# Editing a nanobody against a FeoB helical domain

The target was the FeoB cytosolic helical domain-containing protein from Methanothrix.

Target sequence: MPFIPAAASCGVLRLKINKVEEVIKECTALNGKYPKRWLAIKMLEGDERVMEQTRADLSSSQLAKILCIIKAGEAAIK

Starting nanobody, numbered sequentially like the target: QVQLQESGGGLVQAGGSLRLSCAASGSSISRYIAGWYRQAPGKQREFVAISYLSMSADAGSVKGRFTISRDNAKNTVYLQMNSLEPEDTAVYYCNVADGYVNYWGQGTQVTVSA

This is the structural model for those sequences.
Amino acid sequence: MPFIPAAASCGVLRLKINKVEEVIKECTALNGKYPKRWLAIKMLEGDERVMEQTRADLSSSQLAKILCIIKAGEAAIK
Amino acid sequence: QVQLQESGGGLVQAGGSLRLSCAASGSSISRYIAGWYRQAPGKQREFVAISYLSMSADAGSVKGRFTISRDNAKNTVYLQMNSLEPEDTAVYYCNVADGYVNYWGQGTQVTVSA
Repeated sequence: MPFIPAAASCGVLRLKINKVEEVIKECTALNGKYPKRWLAIKMLEGDERVMEQTRADLSSSQLAKILCIIKAGEAAIK
Repeated sequence: QVQLQESGGGLVQAGGSLRLSCAASGSSISRYIAGWYRQAPGKQREFVAISYLSMSADAGSVKGRFTISRDNAKNTVYLQMNSLEPEDTAVYYCNVADGYVNYWGQGTQVTVSA
């Protein structure tokens, strides 16, 4: 399932990349394992291998935040 | 296009259990992000649980009581709700989405009596 929008350079995509990157920065278990922005982009691309490789390093809260950011529409976690 | 139909809601006494089902039609949901959300009267819709591939997560307030699962062969998403409390009373909505599309069910009422 591709998550890549047809207009890959739009401001909405950049905002989502920034939001996912902020969640990754909070995850100390990932420190030093991946370039953080690269990882955010891979998660937004729906890269299944990257998602599986990192799942053990993400807390339940962090995973929920990332998945809610990736999906279309409003699905805010408060 | 994906159509979602929730079922399994109803009236249950506190401490009881319910299993909600969300049957999808139109196309396979195996590669979508699936989730459950709820909205109590006078409140904003809140996140309950979410799943993608082999991963799942739930809201802190329901941790340990609610479990999201899916059966891709039946194209169906589930929410197992245990140890229900009156505060869980809400309309529960199924959601499936990717980066382009976002589908919602109509909702199913769950009412938990004291």

All structures and effects here were computed rather than measured, with each effect judged by comparing predicted interfaces.

## The CDR2 and CDR1 contacts

The first design combined p.Tyr52Trp and p.Ser54Leu in the nanobody's CDR2. Tyr52 had rested against the target's Met51 and Leu67, while Ser54 had hydrogen-bonded to its Glu52. Predicted affinity was lower, so the starting sequence remained the running best. Trp52 reached the target's Phe3, Gly46, Leu67 and Ile70, but Leu54 found no lasting partner. The nanobody also shifted, and its Arg31 lost a salt bridge to the target's Glu48. The larger ring, the missing hydroxyl or both may have been responsible.

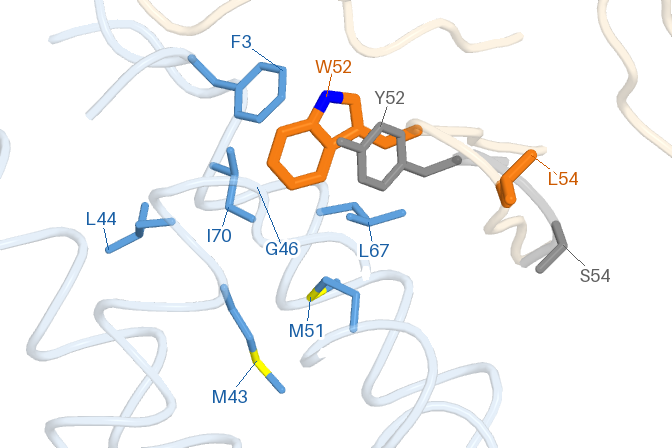
The p.Tyr52Trp and p.Ser54Leu edits near target Phe3, Gly46, Met51, Leu67 and Ile70, with old side chains gray, new ones orange and target residues blue. In every panel, a dashed line is a polar contact in that particular model; the text goes by what most predictions agree on, which may be fewer bonds.

Next came p.Arg31His in CDR1 with p.Asp98Ile in CDR3. Arg31 had supplied that salt bridge to Glu48, and the backbone of Asp98 had hydrogen-bonded to the backbone of the target's Ala72. The modelled interface deteriorated, and both edits were dropped. Neither new residue kept a steady hold on the target. Histidine is shorter than arginine and mostly uncharged, which probably cost the salt bridge. Isoleucine can still make a backbone bond, so that loss suggested a change in how the loop sat.

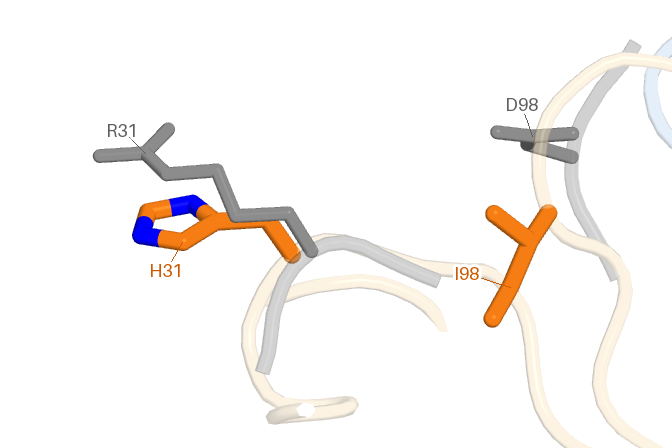
The p.Asp98Ile and p.Arg31His edits, with the old binder laid onto the new pose and no target residue close enough to draw.

## CDR3 and the target's N-terminus

The edit p.Tyr100Phe removed the hydroxyl from a CDR3 residue that had only grazed the target's Ala72. Predicted affinity was essentially unchanged, and the running best kept its tyrosine. Phe100 lay against Pro2, Phe3 and Pro5 at the target's N-terminus. These are natural partners for a nonpolar ring, yet the added contact brought no clear benefit.

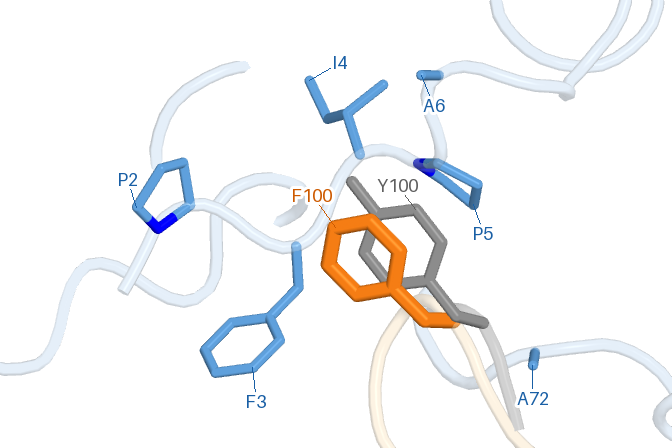
The p.Tyr100Phe edit beside target Pro2, Phe3, Pro5 and Ala72.

Another CDR3 design paired p.Ala97Leu with p.Tyr100Ile. Ala97 had sat against the target's Lys71, with Tyr100 at the fringe near Ala72. This design was expected to be a weaker binder and was set aside. Leu97 touched the target's Phe3 as well as Lys71, while Ile100 only brushed Pro5. Elsewhere, the nanobody's Ile33 lost contact with Leu67 and its Ile50 with Ala64. The added bulk at 97 may have nudged the nanobody off the target's helix, though the edits were not separated.

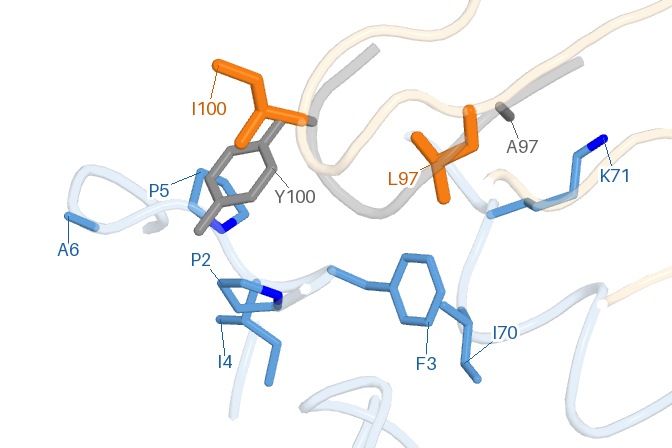
The p.Tyr100Ile and p.Ala97Leu edits near target Phe3, Pro5, Ile70 and Lys71.

## Around the target's Leu67 and Glu48

With p.Tyr52Glu and p.Tyr100Met, the nanobody gave up both the ring lying on the target's Met51 and Leu67 and the one skimming its Ala72. Predicted affinity was far lower, and neither edit was kept. The nanobody could no longer be placed reliably, so there were no new contacts to read. Glu52 was the likelier culprit, since it would bring a negative charge to a hydrophobic patch near the target's own Glu48.

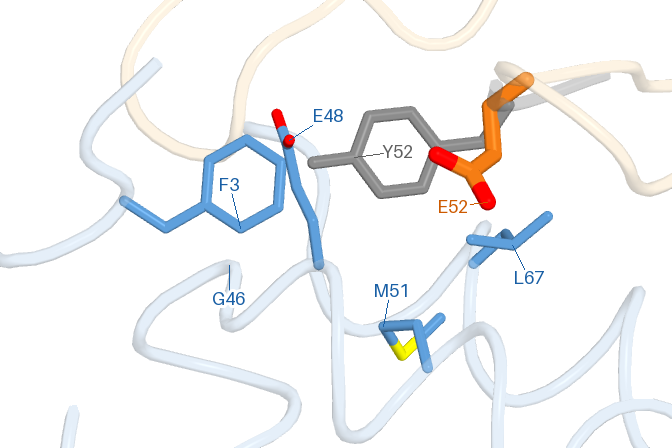
The p.Tyr52Glu edit laid onto the earlier design's pose, near target Glu48, Met51 and Leu67.

In CDR1, p.Tyr32Ile was tried together with p.Ile33Asn. Tyr32 had no regular partner on the target, whereas Ile33 nestled against its Leu67, Ile70 and Lys71. The modelled interface deteriorated sharply, and the starting sequence stayed in place. No trustworthy binding arrangement emerged. A polar amide is a poor substitute for isoleucine among aliphatic side chains, although losing Tyr32 might also have disturbed the loop.

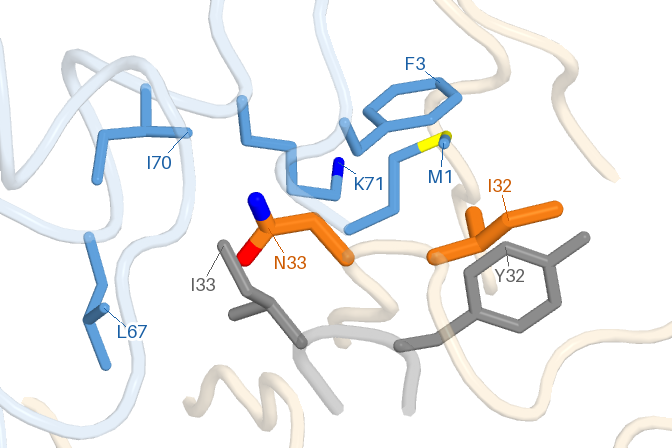
The p.Ile33Asn and p.Tyr32Ile edits near target Phe3, Leu67, Ile70 and Lys71.

The following design joined p.Ser30Arg to p.Tyr100Ile. Ser30 in CDR1 had made no consistent contact, and Tyr100 only a glancing one with the target's Ala72. Predicted affinity was higher, and this became the running best, carrying both edits forward. Arg30 formed a salt bridge with the target's Glu48, and Ile100 settled on its Pro5. A long, positive side chain beside that glutamate was a plausible source of the gain, but neither edit was tested alone.

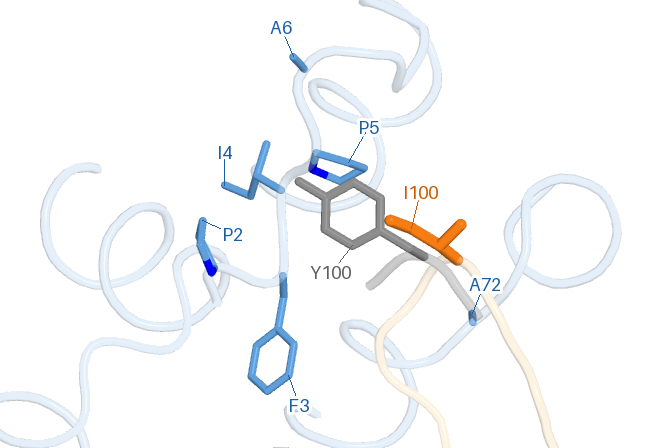
The p.Tyr100Ile edit beside target Pro2, Phe3, Pro5 and Ala72.

On this new background, p.Tyr52Val replaced a tyrosine that now touched the target's Phe3, Met51 and Leu67 and hydrogen-bonded to the backbone of its Gly46. The result was expected to be a much weaker binder, so Tyr52 stayed. The prediction gave no dependable placement for the nanobody. This single edit suggested that being hydrophobic was not enough here, as valine lacks both the ring's reach and its hydroxyl.

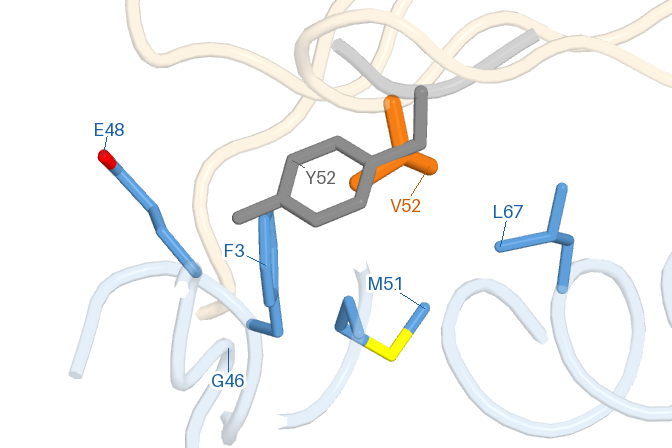
The p.Tyr52Val edit near target Phe3, Gly46, Met51 and Leu67.

## Around the target's Lys71

The edit p.Ala97Asp put a carboxylate where the nanobody's alanine had touched the target's Lys71. The modelled interface neither improved nor deteriorated appreciably, and the running best was unchanged. Asp97 made a salt bridge with Lys71, and the nanobody shifted, bringing its Arg31, Tyr52 and Leu53 into new contacts with the target's Gly46. However, the framework's Tyr37 lost its hydrogen bond to Lys71, and some packing on Leu67 and Ala64 disappeared. Gains and losses appeared to cancel.

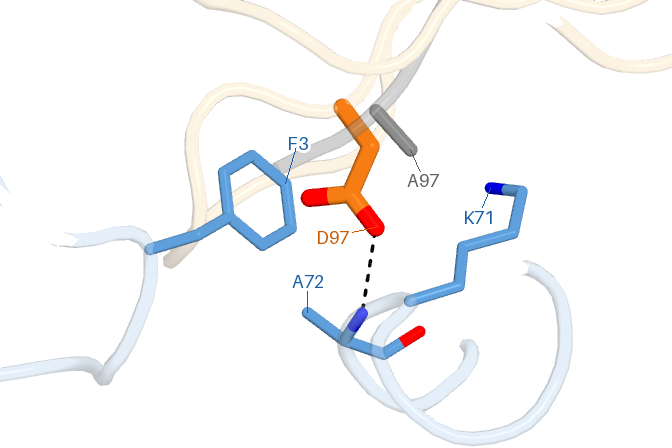
The p.Ala97Asp edit beside target Phe3, Lys71 and Ala72.

The same p.Ala97Asp edit was then combined with p.Gly99His. In the running best, Ala97 still touched the target's Lys71, and Gly99 lay loosely near its Lys16, Ile70, Lys71 and Ala72. The modelled interface improved, and both edits entered the running best. Asp97 again paired with Lys71, and now also hydrogen-bonded to the backbone of Ala72. The nanobody's Ile50 gained contact with Lys71, though Tyr37 again lost its bond. His99 itself hardly met the target. Since Asp97 alone had been neutral, histidine may have helped indirectly, by restricting a loop that glycine had left flexible.

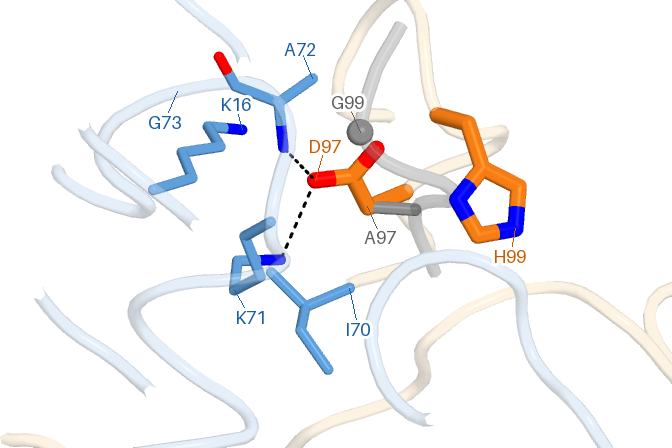
The p.Ala97Asp and p.Gly99His edits near target Lys16, Ile70, Lys71 and Ala72.

Back in CDR1, p.Ile33Trp enlarged a residue that now rested on the target's Ile70 and Lys71. Predicted affinity was much lower, and isoleucine was retained. Trp33 added contacts with the target's Phe3 and Leu67, but the nanobody moved. Its Arg30 lost the salt bridge to Glu48, and Arg31 and Tyr52 let go of Gly46. The indole was probably too large to fit without levering its neighbours away.

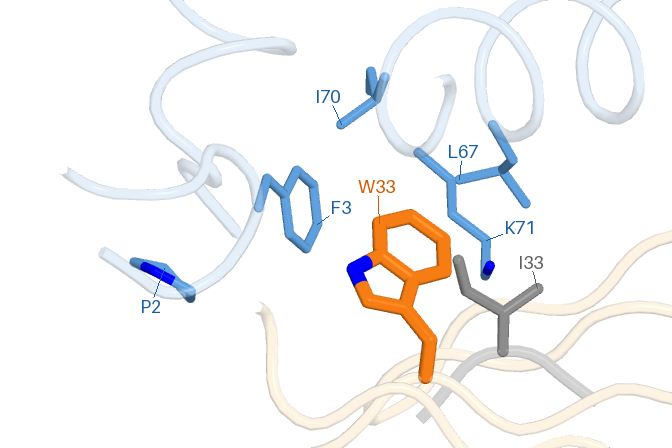
The p.Ile33Trp edit among target Phe3, Leu67, Ile70 and Lys71.

A further design carried p.Ile33Leu and p.Asn102Ser. Ile33 had lain against the target's Ile70 and Lys71, and Asn102 in CDR3 had hydrogen-bonded to that same lysine. This pair was expected to make a weaker binder and was not carried forward. Leu33 kept both partners and added Leu67, while Ser102 preserved the hydrogen bond. The nanobody's Ile50 slipped off Lys71, but its framework gained contacts, so the contacts offered no clear explanation.

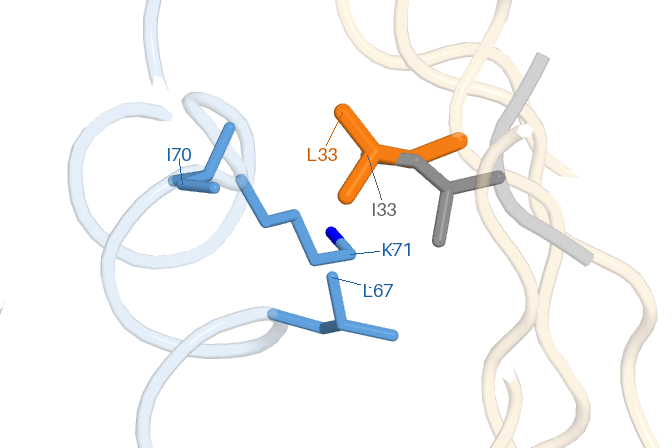
The p.Ile33Leu edit beside target Leu67, Ile70 and Lys71.

Then p.Asn102Ser was tried alone, again replacing the amide bonded to the target's Lys71. The modelled interface deteriorated, leaving Asn102 in the running best. This time Ser102 only skimmed Lys71 and Gly73, and the nanobody's Tyr52 lost touch with Ile70. The shorter serine may have been less well placed to engage the lysine, even when it managed a bond as in the previous design. It could therefore have accounted for that earlier decline without any harm from Leu33.

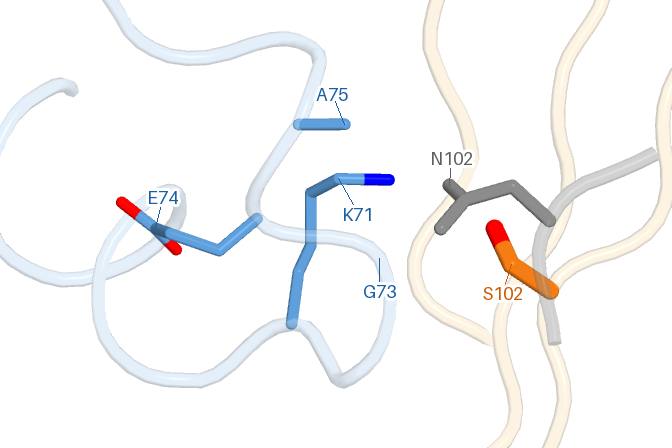
The p.Asn102Ser edit near target Lys71, Gly73, Glu74 and Ala75.

## The helical face and its edges

In CDR2, p.Met55Phe changed a side chain that had lain among the target's Met51, Arg55, Leu63 and Leu67. Predicted affinity was higher, and the design took over as the running best. Phe55 kept all those partners and also reached the target's Met43 and Leu58. The rigid ring probably filled this largely hydrophobic pocket more completely than methionine had. That apparently outweighed the loss of contacts from the nanobody's Ile50 to Cys68 and from its Ser54 to the target's Arg55.

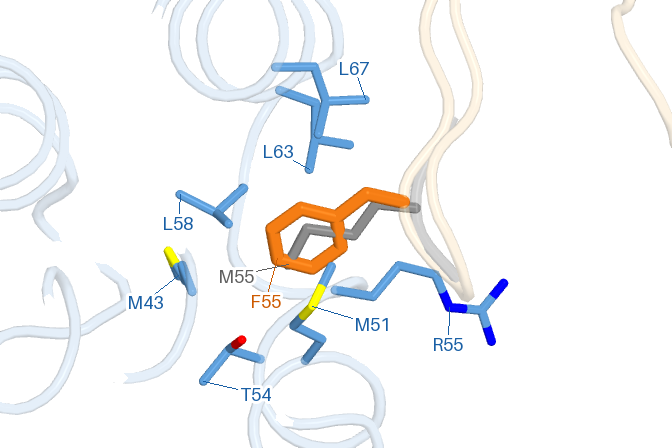
The p.Met55Phe edit among target Met43, Met51, Arg55, Leu58, Leu63 and Leu67.

The edits p.Ala57Trp and p.Asn102Arg came together. Ala57 in CDR2 had sat against the target's Leu63 and Ala64, and Asn102 still bonded to its Lys71. The design was expected to be a far weaker binder and was discarded. How it would sit on the target was left uncertain. Tryptophan may have been too bulky against the helix, and arginine would have brought a positive charge close to the lysine. Either could have been enough.

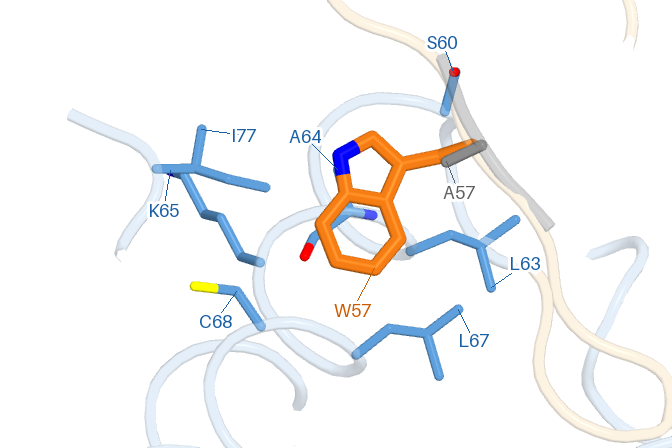
The p.Ala57Trp edit laid onto the earlier design's pose, near target Ser60, Leu63, Ala64 and Leu67.

Another design combined p.Arg30Leu with p.Val101Ile. Arg30 had held its salt bridge to the target's Glu48, while Val101 in CDR3 scarcely reached Ala72. The modelled interface deteriorated markedly, and the running best stood. Leu30 had no stable contact, and Ile101 remained as peripheral as valine had been. The nanobody's Arg31 and Leu53 also came away from the target's Gly46. Losing the charge at 30 seemed the likelier cause, although the paired edit left this unproven.

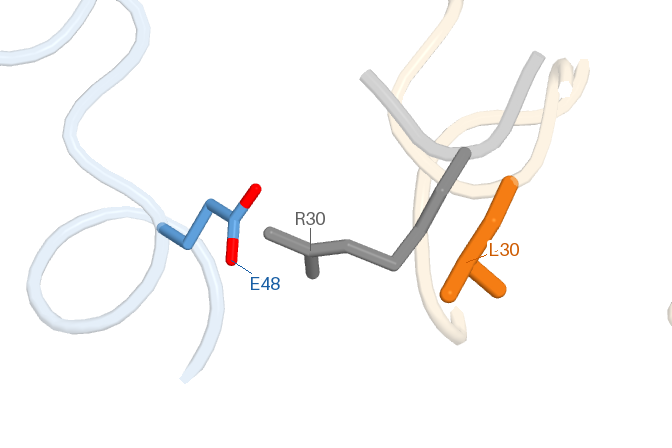
The p.Arg30Leu edit beside target Glu48.

## The interface as a whole

The best design overall carried p.Ser30Arg, p.Met55Phe, p.Ala97Asp, p.Gly99His and p.Tyr100Ile. Its interface was modelled with confidence, and its predicted affinity was far higher than that of the starting nanobody.

Its sequence was: QVQLQESGGGLVQAGGSLRLSCAASGSSIRRYIAGWYRQAPGKQREFVAISYLSFSADAGSVKGRFTISRDNAKNTVYLQMNSLEPEDTAVYYCNVDDHIVNYWGQGTQVTVSA

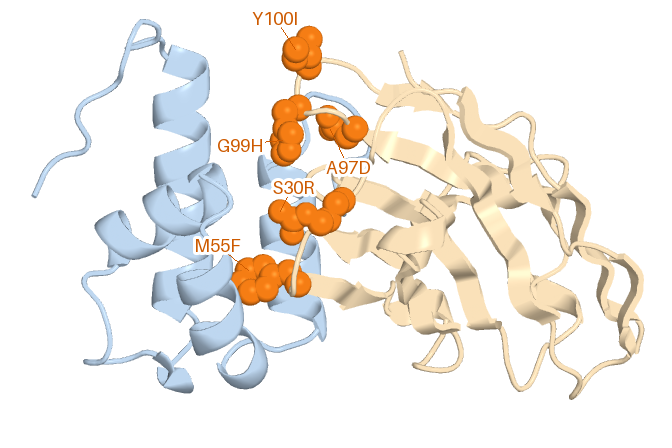
The whole final complex, with the target pale blue, the nanobody pale orange and the side chains that differ from the start as orange spheres.

The predictions favored a binder that covered the target's hydrophobic helical face with side chains of well-matched size. That meant phenylalanine at binder position 55 for the pocket lined by Met43, Met51, Leu58 and Leu63, and tyrosine at 52 across Met51 and Leu67. Isoleucine suited position 33 against Ile70 and Lys71, and a small alanine sat at 57 against the helix.

Around that core, they favored complementary charges and hydrogen bonds. The binder's Arg30 and Arg31 faced the target's Glu48, while its Asn95, Asp97 and Asn102 surrounded Lys71. Asp97 paid off only alongside His99, and position 100 appeared more forgiving.

The clearest things to avoid were a small side chain at 52, tryptophan at 33 and serine at 102. Paired edits also cautioned against polar or charged residues in the hydrophobic core, bulk at 57 and removing either arginine. In these models, extra contacts at one position were of little use when they came at the expense of the contacts around it.